Shaping a nanobody against dihydroneopterin aldolase

The surface covered by this nanobody on dihydroneopterin aldolase from Sutterellaceae has three parts: a strand with accessible backbone groups, a helix end leading into a proline-bearing loop, and the end of a second helix. Every statement about binding here rests on predicted structures, so both contacts and outcomes are computed rather than measured.

Target sequence: MPWYTDSTLKNCRHIILKDIQKNMMIGAYEHEKLAPQPVVINVELFVQTSREEDCLENAYNYDEVIKAIDTVLGGGHIQLQETLVESIAQQLLENPLVQAVLVRSEKTNAYEQVKSAGVEIFKVRHDR

Starting nanobody: EVQLVESGGGLVQAGGSLRLSCVASGIPLGNGATAWYRQPPGNERDWVATIDRKGTNYADSVKGRFTVSRDNAKNTLYLQMNSLEPEDTATYYCWDQVPDIWGQGTLVTVSS

Predicted complex (target, then binder):
Amino acid sequence: MPWYTDSTLKNCRHIILKDIQKNMMIGAYEHEKLAPQPVVINVELFVQTSREEDCLENAYNYDEVIKAIDTVLGGGHIQLQETLVESIAQQLLENPLVQAVLVRSEKTNAYEQVKSAGVEIFKVRHDR
Amino acid sequence: EVQLVESGGGLVQAGGSLRLSCVASGIPLGNGATAWYRQPPGNERDWVATIDRKGTNYADSVKGRFTVSRDNAKNTLYLQMNSLEPEDTATYYCWDQVPDIWGQGTLVTVSS
Repeated sequence: MPWYTDSTLKNCRHIILKDIQKNMMIGAYEHEKLAPQPVVINVELFVQTSREEDCLENAYNYDEVIKAIDTVLGGGHIQLQETLVESIAQQLLENPLVQAVLVRSEKTNAYEQVKSAGVEIFKVRHDR
Repeated sequence: EVQLVESGGGLVQAGGSLRLSCVASGIPLGNGATAWYRQPPGNERDWVATIDRKGTNYADSVKGRFTVSRDNAKNTLYLQMNSLEPEDTATYYCWDQVPDIWGQGTLVTVSS
């Protein structure tokens, strides 16, 4: 079912940052601990709007997504892509207007015969 | 604004040494990994060395000859290159994981 039919999300603004390209230290294998590798990150946000003026005046600042990723990467080497996407999602949900996030991470150079390998999560705010 | 600036490149004879510097402005180094890469003429950009909070790592081709270090107080990344070989001829770039930016590069030419 599309998100716009969900009673919790249908009145949210859907914000999309597609194919955020990052070089990062990530992975549990020894060769991954030596050098950075390319990762593509996709983020979708569902931001609550209470009024038209609030959305127009204070459109969600897309820079907040980039800042969240940078904050997570500043915390040191990450072994699992699951940890990466969970940490990014947790950062983005600190903004109380963000009702749900989708975060995907894909290693594009992990396997010669595979275009990408990754993890995707969807998190919904459950606190008021 | 935010930038990385490399320096210290030049012409050197085989067996010689050079020290490269990369000065960051607009961002502090040390929030994530930083690295040196090099691009030989007509070739792809190759990883050389990485430094992060856990330590340093080197490509096999430079191990034992190159040393990466970081001075966070000067916001500067260094690459000490010893026992240089003609195969080390390249444009050397620094890279910073946070916010994932590159310097403009400094040319190193090793003559036989």

Residues are numbered sequentially along each chain, without an antibody numbering scheme. Initially the binder's third variable loop, CDR3, spans the target strand around Asn23 and the helix around Leu73, while CDR2 and the framework cover target Leu34 to Pro36. Each step mutates the incumbent, the best design so far.

The first step is P99K, in CDR3. If it were made, binding would probably be compromised. Binder Pro99 hydrogen-bonds through its backbone to target Lys22, whereas the mutant cannot be placed reliably. Losing proline's rigidity, or bringing two positive charges together, may be responsible.

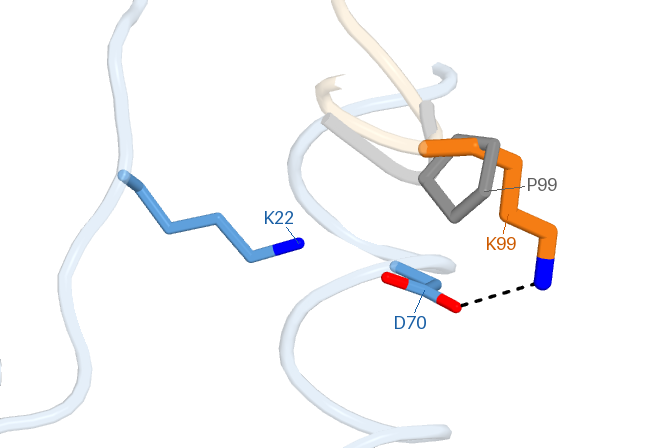
P99K near target Lys22 and Asp70, with the old side chain gray, the new one orange and target residues blue. Dashes in these pictures mark polar contacts in a single prediction; only those that persist from model to model count as bonds in the text.

Following Q97M, also in CDR3, the target is predicted to be bound less well. Binder Gln97 rests on target Met24 and Met25 and hydrogen-bonds to the backbone of Met25 and Leu73. Methionine has similar length but no amide for such bonds, and the mutant's position is uncertain.

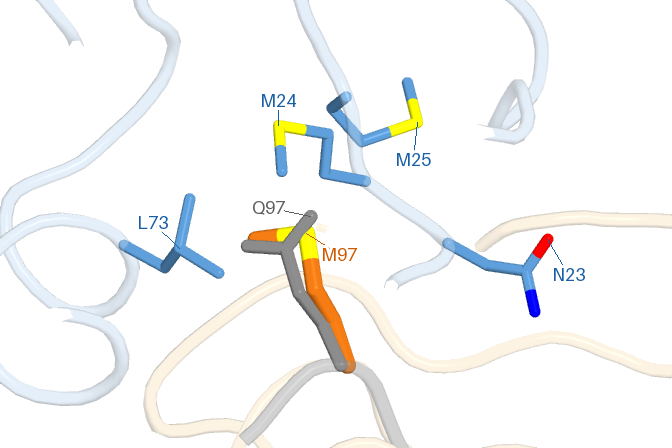
Q97M among target Met24, Met25 and Leu73.

The mutant combining R53N in CDR2 with D100E in CDR3 is classed as affinity-enhancing in the prediction. Binder Asn53 gives up arginine's hydrogen bond to the target Gly75 backbone. Glu100, like the aspartate before it, lies against target Lys22 and Asn23 and bonds to the latter's backbone and side chain. Binder Tyr37 leaves target Pro36, and Pro99 loses its bond. These contacts do not explain the gain, but both mutations carry forward.

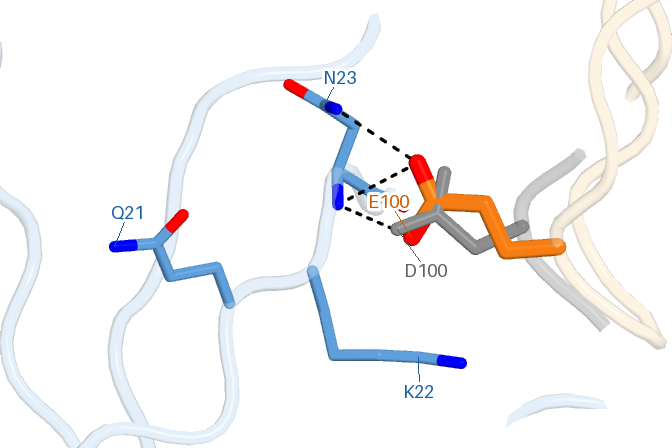
D100E beside target Gln21, Lys22 and Asn23.

If N57D in CDR2 and Q97R were made together, binding would probably be severely compromised. Binder Asn57 touches target Leu34, and Gln97 bonds to the target Met25 backbone. With both replaced by charged residues, no dependable arrangement emerges, and either could be at fault.

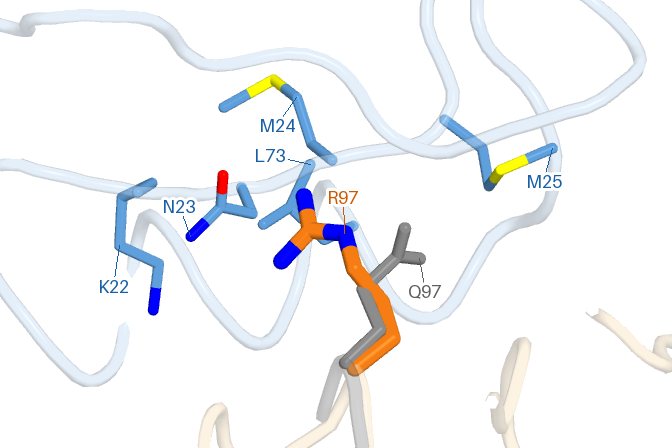
Q97R, overlaid on the earlier pose, near target Met24, Met25 and Leu73.

Following V98N in CDR3, the target is expected to be bound far worse. Binder Val98 sits against target Asp70 and Leu73. Asparagine bonds to the Asp70 backbone and reaches Gly74 but abandons Leu73, suggesting that a new hydrogen bond cannot replace this nonpolar contact.

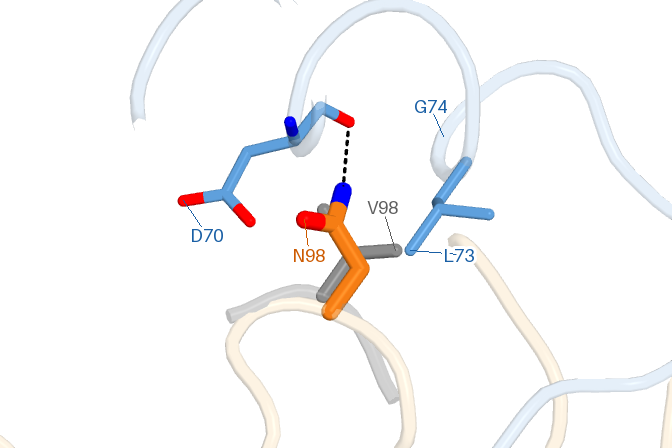
V98N beside target Asp70, Leu73 and Gly74.

The mutant carrying N57S and P99D is computed to be strongly affinity-reducing. Binder Asn57 had met target Leu34 and Pro99 had grazed target Asp70, but the new complex is too uncertain to read. Repulsion between the two aspartates is one possibility, though the mutations are not separated.

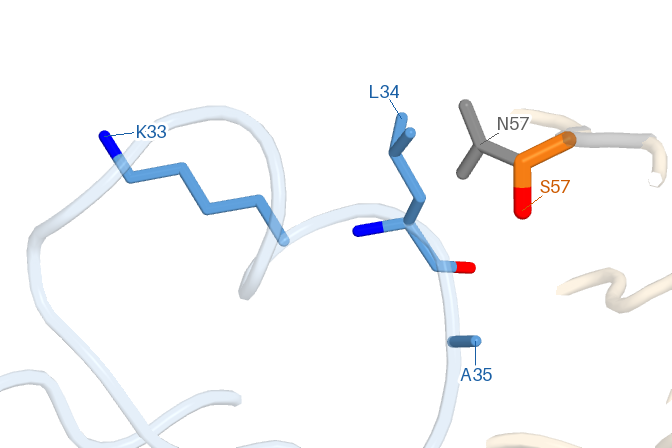
N57S, overlaid on the earlier pose, near target Lys33, Leu34 and Ala35.

If G32T were made in CDR1, binding would probably improve. Binder Gly32 has no lasting contact, whereas threonine reaches target Gly74 at the helix end. A target glycine leaves backbone exposed, which a compact side chain can plausibly cover. Although binder Gln97 stops packing against target Met25, Thr32 joins the incumbent.

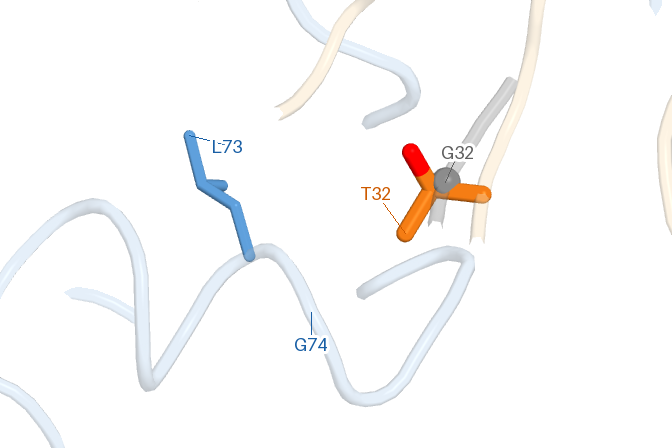
G32T beside target Leu73 and Gly74.

Following E100D, a reversion, the target is predicted to be bound worse than by the incumbent. Aspartate keeps the same contacts with target Lys22 and Asn23, while binder Tyr37 regains target Pro36 and Gln97 bonds to the target Leu73 backbone. Added contacts thus need not mean a better design. Glutamate's extra methylene may let it meet the strand with less strain.

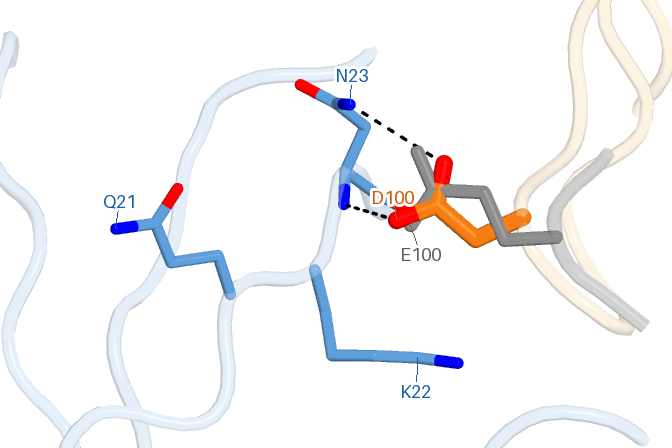
E100D beside target Gln21, Lys22 and Asn23.

The CDR2 mutant T50L is modelled as roughly affinity-neutral. Binder Thr50 touches target Met25 and bonds to the Leu34 backbone; leucine keeps Met25 and trades the bond for contact with Pro36. Binder Asn57 takes over that bond, Trp47 also reaches target Pro36, and Ala33 loses target Met25. The exchanges seem to cancel, and Thr50 stays.

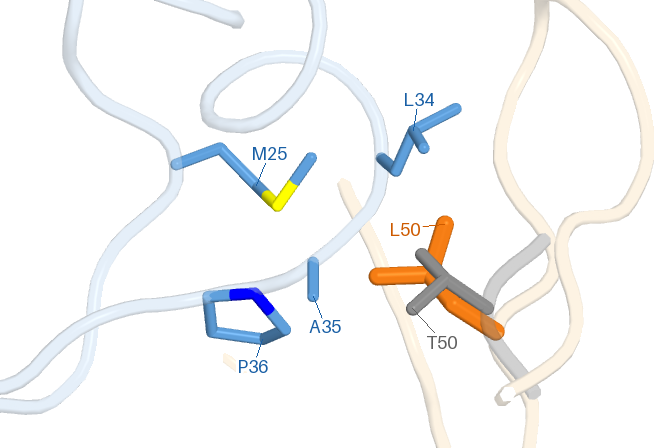
T50L among target Met25, Leu34 and Pro36.

If E100T were made, binding would probably suffer greatly. Threonine touches and hydrogen-bonds to target Lys22 but loses all of glutamate's hold on Asn23. It is probably too short to span both, and a regained bond from binder Gln97 to target Leu73 does not compensate.

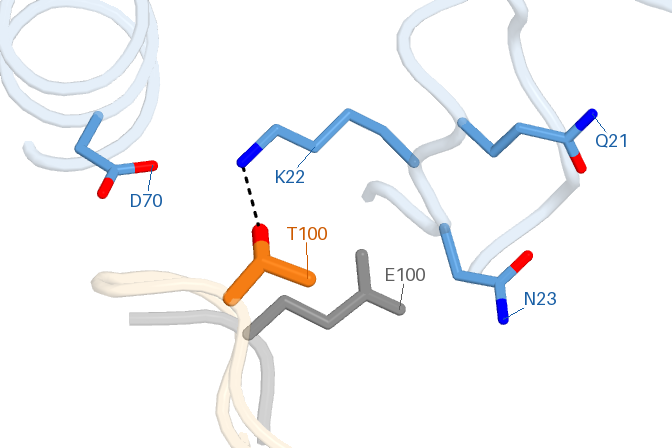
E100T near target Lys22, Asn23 and Asp70.

Following N57Q with E100D, the target is expected to be bound much less well. Binder Gln57 still touches target Leu34, and the contacts seen with Asp100 alone recur, but binder Thr32 loses target Gly74. The drop exceeds that of the reversion alone, hinting that the longer amide adds a cost.

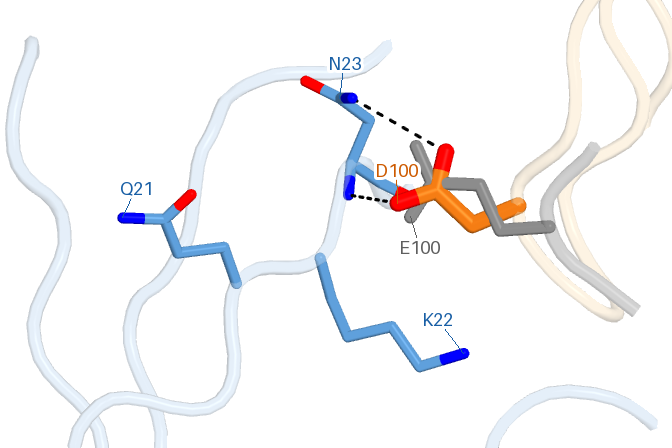
E100D with target Gln21, Lys22 and Asn23.

The mutant pairing V98T with E100D is classed as strongly affinity-reducing in the prediction. Threonine retains valine's contacts with target Asp70 and Leu73, while binder Asp100 lacks the bond to the target Asn23 side chain. Since threonine resembles valine in shape, the loss beyond the reversion may reflect a hydroxyl placed against leucine.

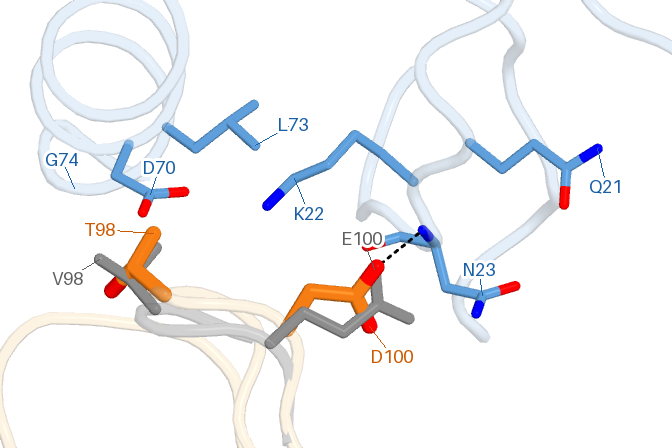
V98T and E100D near target Lys22, Asn23, Asp70 and Leu73.

If Q97M and E100D were combined, binding would probably be greatly weakened. Binder Asp100 keeps the strand contacts, and Met97 lies against target Met24, Met25 and Leu73 without glutamine's bond to the Met25 backbone. Each mutation has already fared poorly alone, and broader hydrophobic packing appears not to replace the amide.

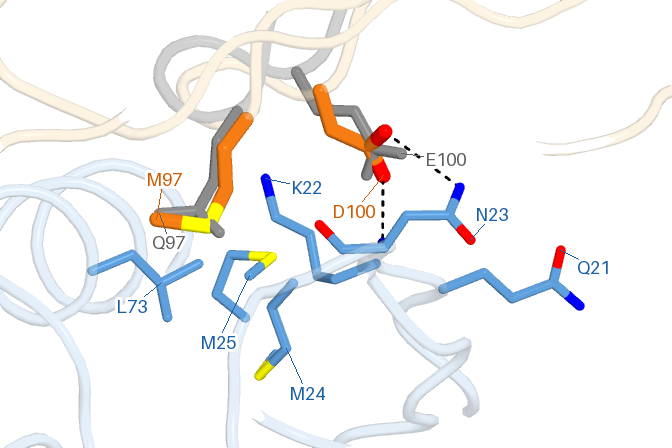
Q97M and E100D near target Asn23, Met24, Met25 and Leu73.

Following T50M with N57M, predicted binding is far weaker. The methionines still touch target Met25 and Leu34 respectively, but the bond to the Leu34 backbone disappears, as does binder Ala33's contact with target Met25. With T50L, binder Asn57 supplied that bond; here neither side chain can, which may explain the difference.

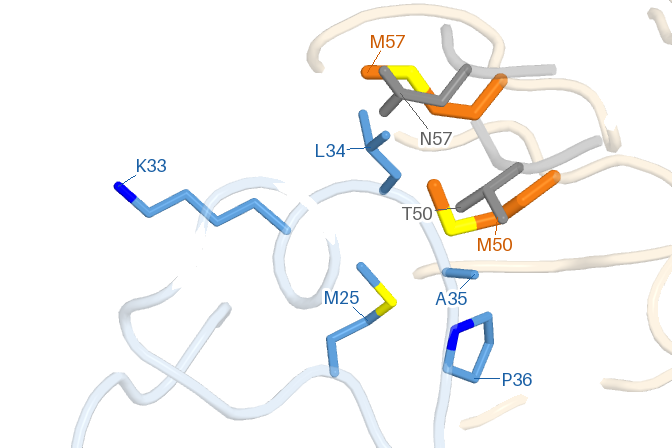
T50M and N57M near target Met25, Leu34 and Pro36.

The mutant bearing T50L and E100H is computed to be affinity-reducing. Binder Leu50 repeats its earlier exchanges. His100 keeps the backbone bond to target Asn23 but loses the side-chain bond, although binder Tyr37 gains a bond to that residue. Because T50L alone is about neutral, histidine is the likelier cause.

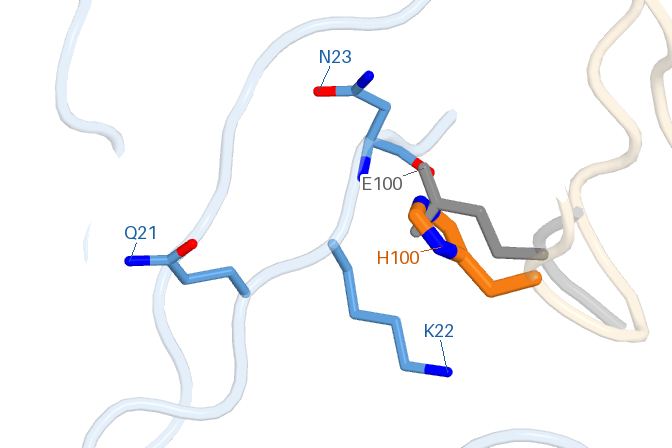
E100H beside target Gln21, Lys22 and Asn23.

If N31T in CDR1 and W95N in CDR3 were made, binding would probably be badly compromised. Binder Asn31 only brushes target Gly74, whereas Trp95 covers target Asn23 and Pro36. The mutant finds no convincing placement. Loss of the broad aromatic ring is a plausible cause, though it is not tested alone.

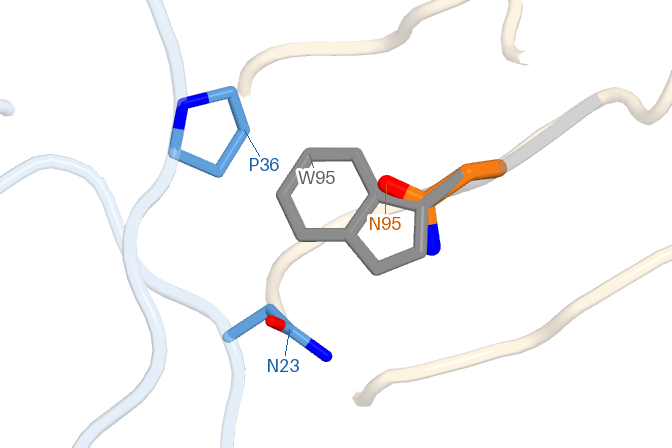
W95N, overlaid on the earlier pose, near target Asn23 and Pro36.

Following T34L in CDR1 with N57R, the target is predicted to be bound better. Binder position 34 makes no consistent contact before or after. Arg57 keeps asparagine's contact with target Leu34 and adds a bond to the Lys33 backbone, as suits a long hydrogen-bond donor near a helix end. Binder Thr32 reaches target Gly76, Tyr37 returns to target Pro36 and Gln97 bonds to target Leu73, while Ala33 leaves target Met25. Neither mutation can be credited alone, and both are kept.

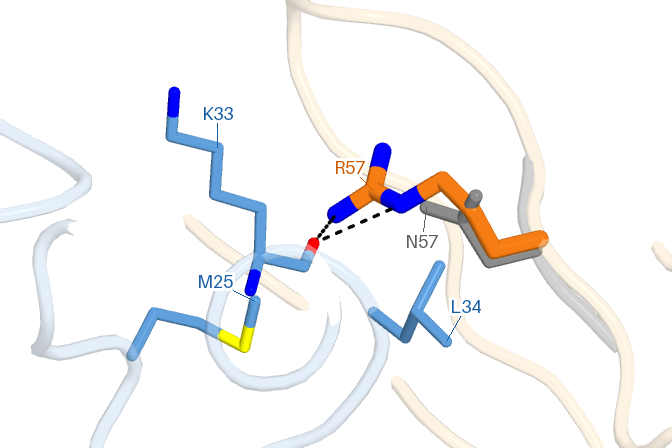
N57R near target Met25, Lys33 and Leu34.

The mutant with P99Y and E100P is modelled as strongly affinity-reducing. Binder Pro99 had only skimmed target Asp70, while Glu100 held target Lys22 and Asn23; the mutant has no trustworthy binding geometry. Proline offers neither a carboxylate nor a backbone NH, and shifting it along CDR3 may also reshape the loop.

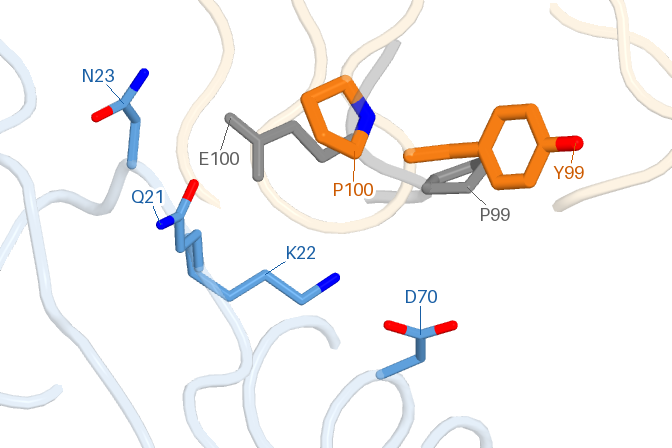
P99Y and E100P near target Lys22, Asn23 and Asp70.

The best design carries G32T, T34L, R53N, N57R and D100E. Its interface is confidently modelled, and it is predicted to bind far better than the starting nanobody.

Final sequence: EVQLVESGGGLVQAGGSLRLSCVASGIPLGNTALAWYRQPPGNERDWVATIDNKGTRYADSVKGRFTVSRDNAKNTLYLQMNSLEPEDTATYYCWDQVPEIWGQGTLVTVSS

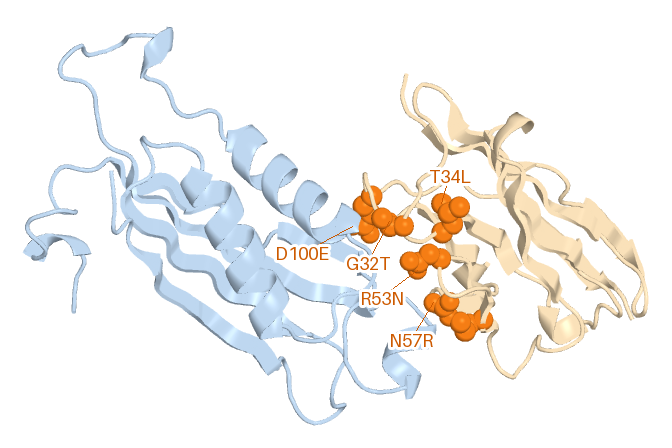
The final complex, with the target pale blue, the binder pale orange and side chains that differ from the start as orange spheres.

The predictions favor a binder that hydrogen-bonds to this target's exposed backbone and packs closely around those bonds. In CDR3, that means glutamate at 100 for target Lys22 and Asn23, glutamine at 97 for the backbone of target Met25 and Leu73, and nonpolar valine at 98 against target Leu73. Proline at 99 is worth keeping, as probably is tryptophan at 95 over target Pro36.

Around this core, they favor threonine at 32 against target Gly74 and Gly76, with framework Tyr37 and Trp47 covering target Leu34 to Pro36. Binder positions 50 and 57 appear to need a donor for the target backbone at Lys33 or Leu34, and the best combination seen is Thr50 and Arg57, accompanied by leucine at binder position 34. The predictions disfavor polar replacements at 98, methionine at 97, shorter or ring-bearing residues at 100, and removing the donors at 50 and 57 together.